# Varying a minibinder against a Xylariales AA1-like protein

The target is an AA1-like domain-containing protein from Xylariales.

Target sequence: MRNSQAILKSLLLAATIAGTATALPANQTGIDEPEINAGWTFEAFSDGSCRINIHNAVGNINQPCTALPEQAFSYRFTSTTDPATGASFALNLFSSEGCQNRILTDDGKNGNCNTVLYESYNVVVS

Starting binder sequence: SEREIARLFREAGRIFRSTFRKWGDEPKSQELLAQINRSLLEQGAPENEEARLRFARQFLATARELRAIMEAQ

Co-folded model of the target and the binder:
């Protein structure tokens, strides 16, 4: 019988979680969901260091659930902020192709390469 | 080399994808995936080619171990 701790030994050198902040403000006022004066960019990669690009998207509205063409291992995401309302976009990453089992949310304030295992994403107004 | 790193991630990706398609709804697989992703986010993206090759090899080994754990259930 395999022990789940063997996986921890393979990847974990420190037990402390220093993950990306997961702030996803709810859009709580949308009788209409008006377009906001902001944009976003998303790059997905099939390696862990943002070198092998497999998908690119750019938008100024939300992005419905989108599956990656293969297992993804890193990404970059940026979002600008509507100066009139403070609203922007947030990226959600999921472990399944159908946007189930959300792994994290990224507000696009930091466009750094992040290493994470995911198969689908969406982009929402935040 | 970049070709070998790409090959290792592609192989690991196939294993992770097939494993989670088969067992992704099970709490154990979700817990292990969360642990893996927590560790990945903490480590950051390696820049050095030698470090990236080591990481790719470790990742493939992790994918195989995860599959073996789920198959043993």
């Amino acid at each position: 019988m395999r022990n789940s701790q063997a996986i921890l030994k393979s990847l974990l050198l420190a037990a402390t979680i220093a993950g990306t902040a997961t702030a996803l403000p709810a859009n709580q006022t949308g009788i209409d969901e008006p377009e906001i004066n902001a944009g976003w960019t998303f790059e997905a990669f099939s390696d862990g260091s943002c070198r092998i690009n497999i998908h690119n998207a750019v938008g100024n509205i939300n992005q419905p659930c989108t599956a990656l063409p293969e297992q993804a291992f890193s990404y970059r995401f940026t979002s600008t902020t509507d100066p009139a309302t403070g609203a922007s976009f947030a990226l959600n990453l999921f472990s399944s192709e159908g946007c189930q089992n959300r792994i994290l949310t990224d507000d696009g304030k930091n466009g750094n390469c992040n290493t994470v295992l995911y198969e689908s994403y969406n982009v929402v107004v935040s | 080399s970049e070709r070998e790193i790409a090959r290792l991630f592609r192989e690991a990706g196939r294993i992770f994808r097939s494993t989670f398609r088969k067992w992704g709804d099970e709490p154990k697989s979700q817990e292990l995936l969360a642990q893996i992703n927590r560790s990945l986010l903490e480590q950051g993206a390696p820049e050095n080619e030698e470090a990236r090759l080591r990481f790719a090899r470790q990742f493939l080994a992790t994918a195989r171990e995860l599959r073996a754990i789920m198959e043993a259930q």

All structures and mutation effects described here come from computation, not from experiment.

## Step 1: N37Q

N37Q, compared with the starting sequence, is predicted to reduce affinity for the target. On the binder's second helix, N37 rests against target I103, V116 and L117 and hydrogen bonds to the L117 backbone. Glutamine keeps that bond but loses V116, which suggests that its extra methylene fits the site less well.

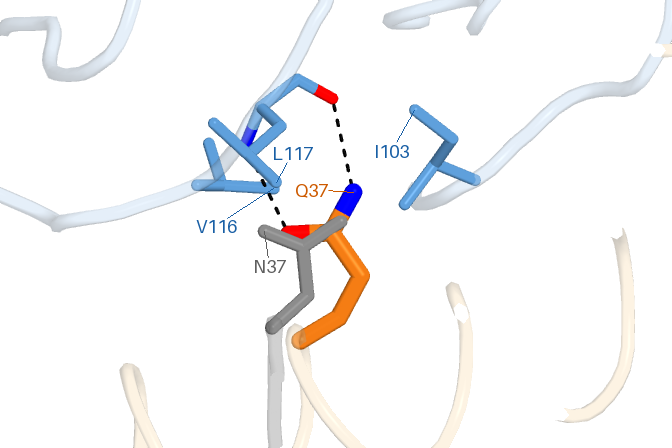
N37Q beside target I103, V116 and L117, with the old side chain in gray, the new one in orange and target residues in blue. Each close-up shows one of several predicted models, with close polar atoms joined by dashes; the description keeps to bonds found in a majority of the models.

## Step 2: R52F

R52F probably leaves the binder holding the target much less tightly. R52, on helix 3, lies against target S49 and R51, and the phenylalanine variant cannot be placed reliably. Although the mutation removes a close pairing of positive charges, a rigid aromatic ring may suit this polar loop poorly.

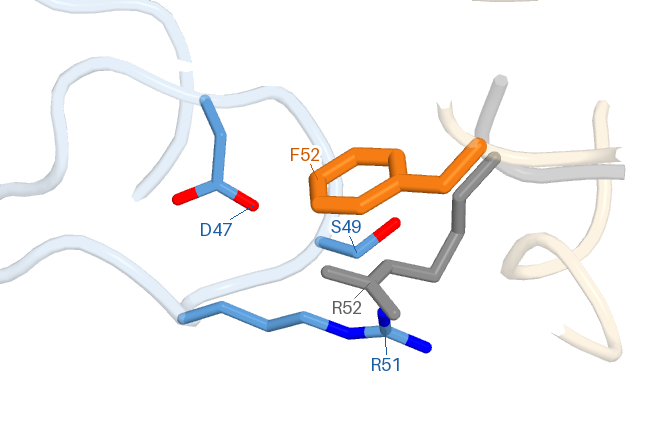
R52F with target D47, S49 and R51.

## Step 3: F20I

The F20I variant performs far better than the parent sequence in the predictions. F20, on helix 1, only grazes target E119, whereas isoleucine settles against it. Binder L41 also gains target V116, while binder L33 and F59 lose target L117. The smaller, branched side chain may let the helices seat better. F20I is carried forward into the parent sequence.

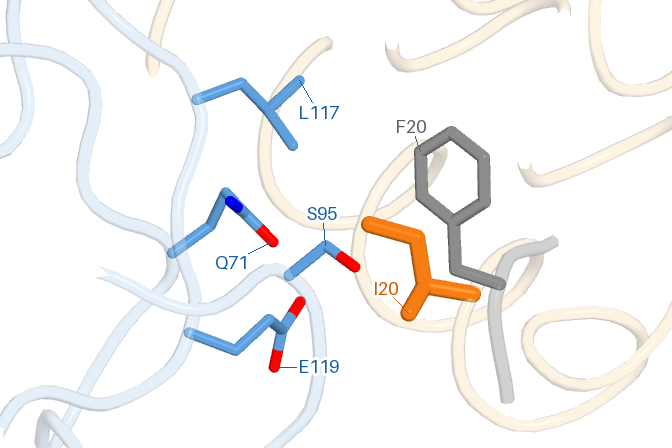
F20I with target Q71, S95, L117 and E119.

## Step 4: Q30H

Relative to the parent sequence, Q30H is predicted to reduce affinity sharply. Q30, on helix 2, lightly brushes target N101, and with histidine no dependable binding arrangement emerges. A flexible amide may suit this spot better than a ring, though so faint a contact hardly explains so large a loss.

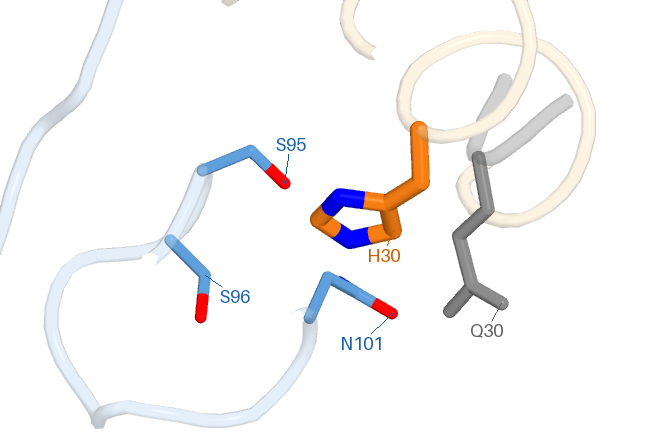
Q30H with target S95, S96 and N101.

## Step 5: P46S

P46S is expected to leave the binder far more loosely bound. Either residue at this loop position makes a backbone hydrogen bond to target S49, but with serine the binder shifts. Its F16 loses target Q71, F73 and L117, its L40 gains L117, and its E2 meets target R51 while nearing the like-charged D47. Proline's rigidity plausibly helps hold the helices in place.

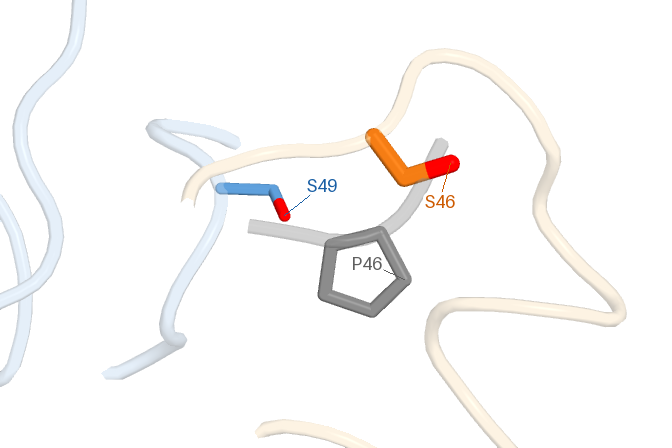
P46S with target S49.

## Step 6: N48E

The N48E variant is computed to perform on par with the parent sequence. Neither residue makes a lasting contact from this binder loop. Elsewhere, binder R17 loses a hydrogen bond to the target L68 backbone and binder L41 loses target V116, at no evident cost. The mutation is not kept.

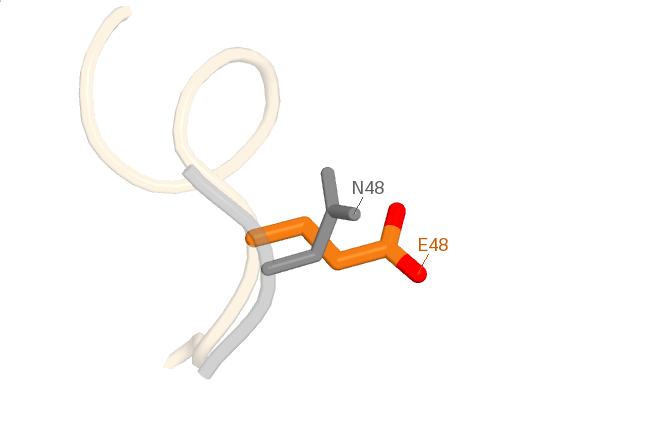
N48E, with no target residue close enough to be drawn.

## Step 7: S39D

S39D is predicted to preserve the affinity of the parent sequence. Serine and aspartate both touch target L11 from helix 2, and binder F59 regains target L117. The added charge seems tolerated but brings no clear benefit, so S39 stays.

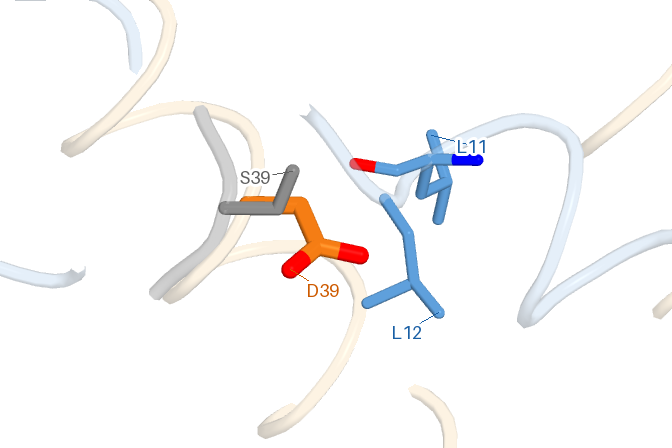
S39D with target L11 and L12.

## Step 8: F55M

F55M probably tightens binding, according to the model. F55, on helix 3, sits against target T115; methionine keeps that contact and also reaches target G48, perhaps because a flexible chain follows the surface more easily than a ring. Binder I20 gains target S96 and binder F59 gains T115, although the binder's A45 and P46 let go of target S49. F55M joins F20I in the parent sequence.

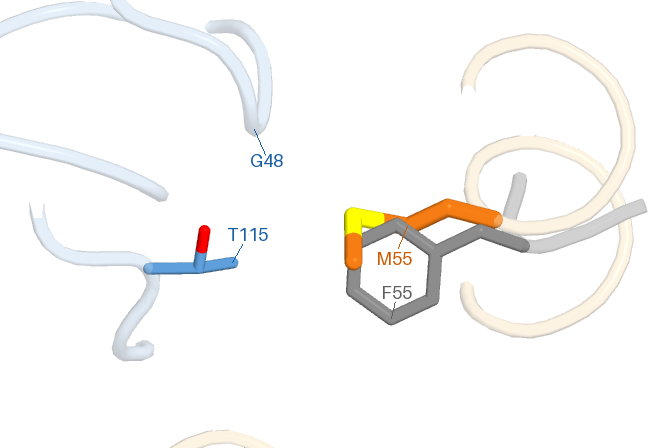
F55M with target G48 and T115.

## Step 9: N37L

The N37L variant fares far worse than the parent sequence in the predictions. Asparagine nestles among target I103, V116 and L117, whereas the leucine variant has no reliable placement. Those hydrophobic neighbours might seem to invite leucine, but its side chain cannot hydrogen bond to the L117 backbone. Together with step 1, this suggests that both polarity and length matter.

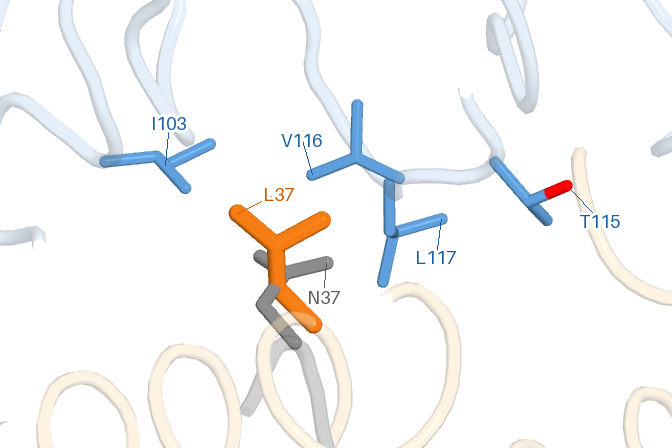
N37L, laid onto the parent's pose, with target I103, T115, V116 and L117.

## Step 10: A6Y

Compared with the parent sequence, A6Y is predicted to leave affinity about the same. A6, on helix 1, scarcely reaches target I52. Tyrosine makes fuller contact there, but binder M55 loses target G48, and the two changes may offset each other. Alanine is retained.

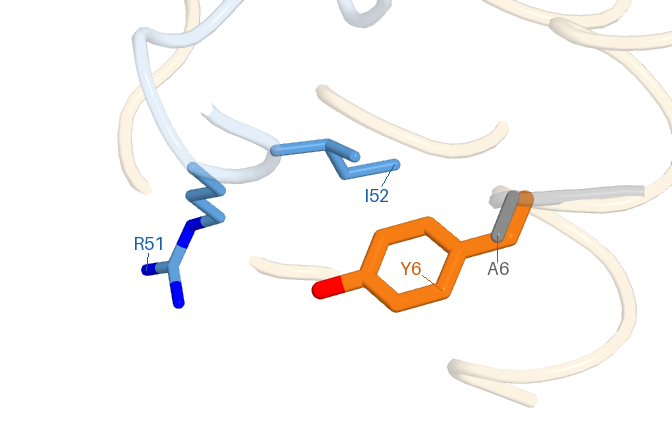
A6Y with target R51 and I52.

## Step 11: Q35E

With Q35E, the binder is expected to hold the target about as tightly. Q35, on helix 2, skims target S4 and L8, while glutamate has no consistent partner. Binder L40 gains target L11, and binder Q43 touches target L12 and hydrogen bonds to its backbone. These additions bring no net gain, and the parent sequence stands.

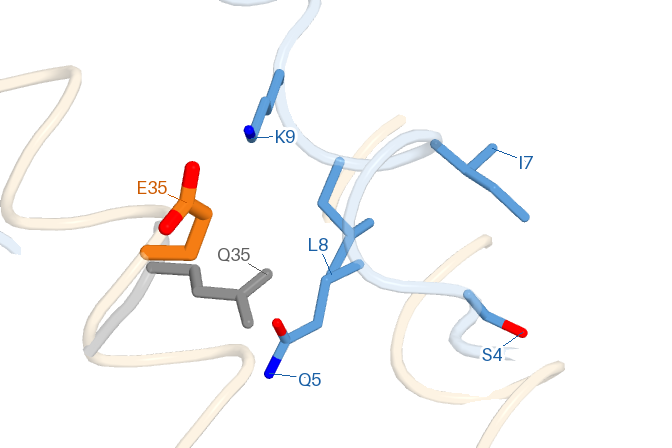
Q35E with target S4, Q5, I7, L8 and K9.

## Step 12: A72I

The A72I variant is computed to perform worse than the parent sequence. Near the end of helix 3, neither side chain steadily contacts the target. Even so, binder R17 loses its salt bridge to target E97, and binder I20 and F59 lose target S96 and T115, respectively. The local contacts do not explain these distant losses.

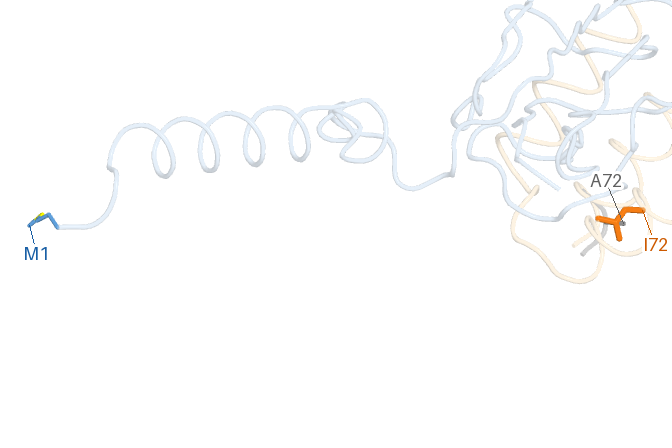
A72I with target M1.

## Step 13: N37Q

N37Q, now made in a parent sequence carrying F20I and F55M, is predicted to reduce affinity greatly. Glutamine still bonds to the target L117 backbone, but of asparagine's packing partners it keeps only V116. The binder shifts: its I36 and L40 meet L117, while its I20 loses target S96 and E119 and its Q30 loses target N101. The longer amide apparently keeps the bond at the expense of the surrounding fit.

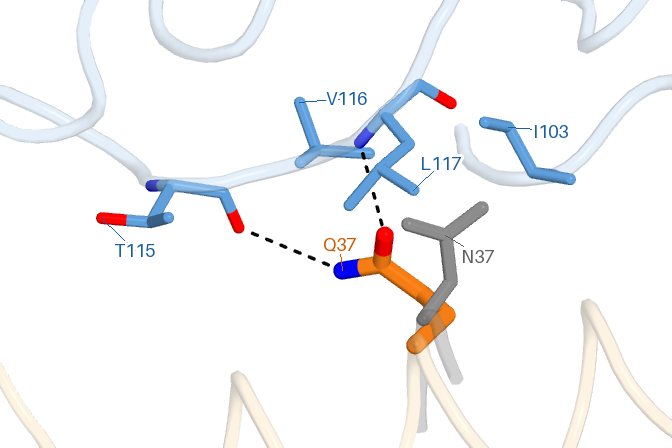
N37Q with target I103, T115, V116 and L117.

## Step 14: N37Y

N37Y is expected to leave binding much weaker. Asparagine's fit against target I103, V116 and L117 gives way to a complex that cannot be modelled with confidence. Tyrosine is probably too bulky for a site that seems to favor a short amide.

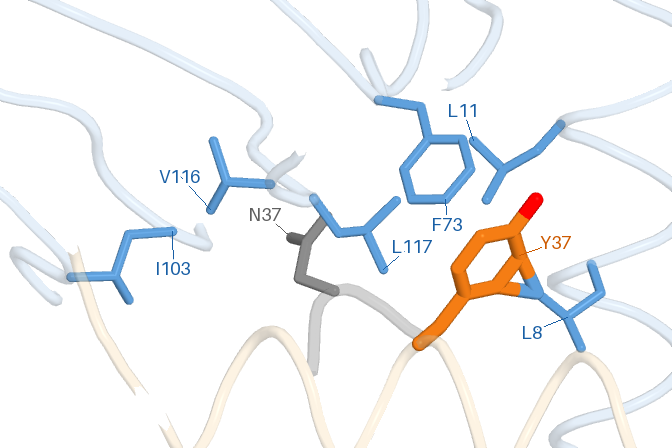
N37Y with target L8, L11, F73, I103, V116 and L117.

## Step 15: Q35M

The Q35M variant performs far worse than the parent sequence in the predictions. Methionine gives up glutamine's faint contacts with target S4 and L8, but so did the tolerated glutamate, so that alone is no explanation. Binder I20 loses target S96 and binder F59 loses target T115, while binder L40 gains target L117. The cause may be indirect and remains unclear.

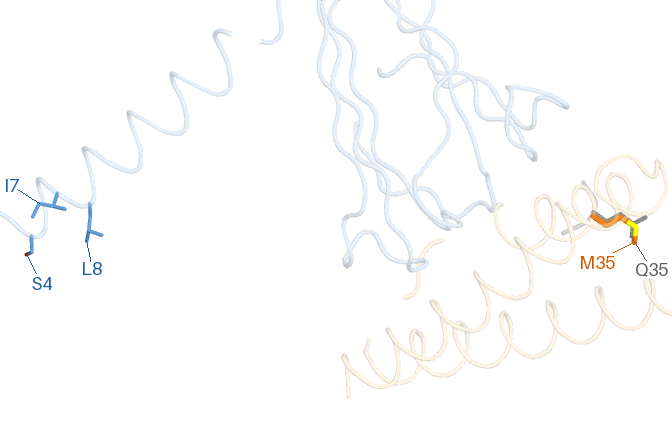
Q35M with target S4, I7 and L8.

## Step 16: F59V

F59V, compared with the parent sequence, is predicted to enhance affinity. F59, on helix 3, contacts target F73 and T115, and valine keeps only F73. Binder M55 also loses target G48, but the backbones of binder A45 and P46 gain hydrogen bonds to target T115 and S49, respectively. Less bulk may let the binder's loop settle closer. F59V is kept.

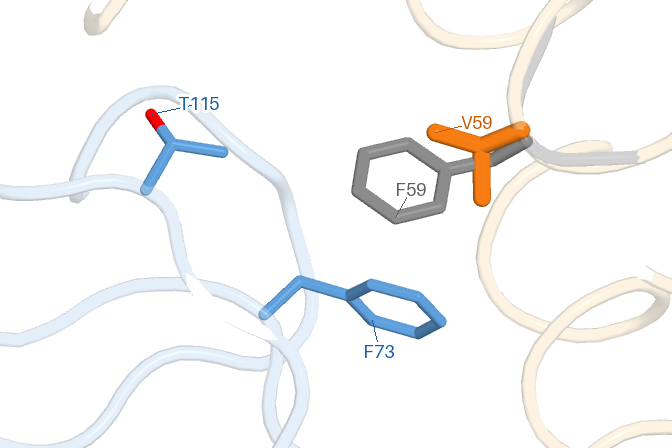
F59V with target F73 and T115.

## What the target wants from a binder

The best design combines F20I, F55M and F59V. It is predicted to bind far better than the starting sequence, and its interface is modelled with confidence.

Final binder sequence: SEREIARLFREAGRIFRSTIRKWGDEPKSQELLAQINRSLLEQGAPENEEARLRMARQVLATARELRAIMEAQ

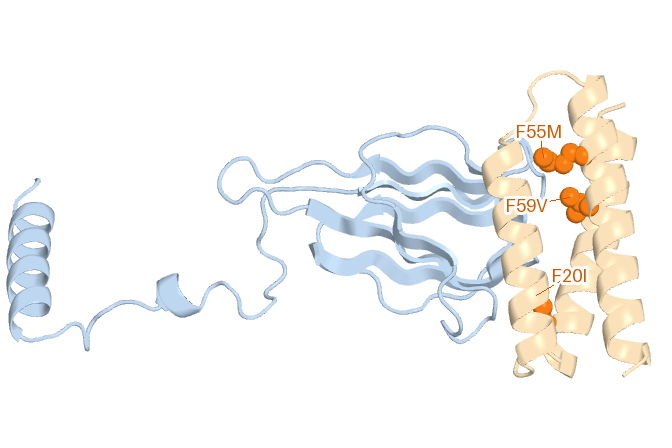
The whole final complex, with the target in pale blue, the binder in pale orange and the side chains that differ from the start as orange spheres.

The predictions favor hydrophobic side chains slimmer than phenylalanine at three binder positions: isoleucine at 20 against target S96 and E119, methionine at 55 against target T115, and valine at 59 against target F73. Other contacts appear in the model but are not tested by mutation. The binder's aromatic F9 and F16 cover target F73, and its L40 and L41 lie on the target's strands. Salt bridges join binder R17 and R21 to target E97, and binder E2 to target R51.

Binder position 37 favors asparagine, whose short amide bonds to the target L117 backbone, over longer, nonpolar or aromatic replacements. The predictions also favor keeping the binder's Q30 by target N101, and its P46 and R52 by target S49, and they disfavor histidine, serine and phenylalanine at those respective sites. Binder positions 6, 39 and 48 tolerate the mutations tried, as 35 tolerates glutamate. Methionine at 35 and isoleucine at 72, however, are predicted to weaken binding even without a steady target contact of their own.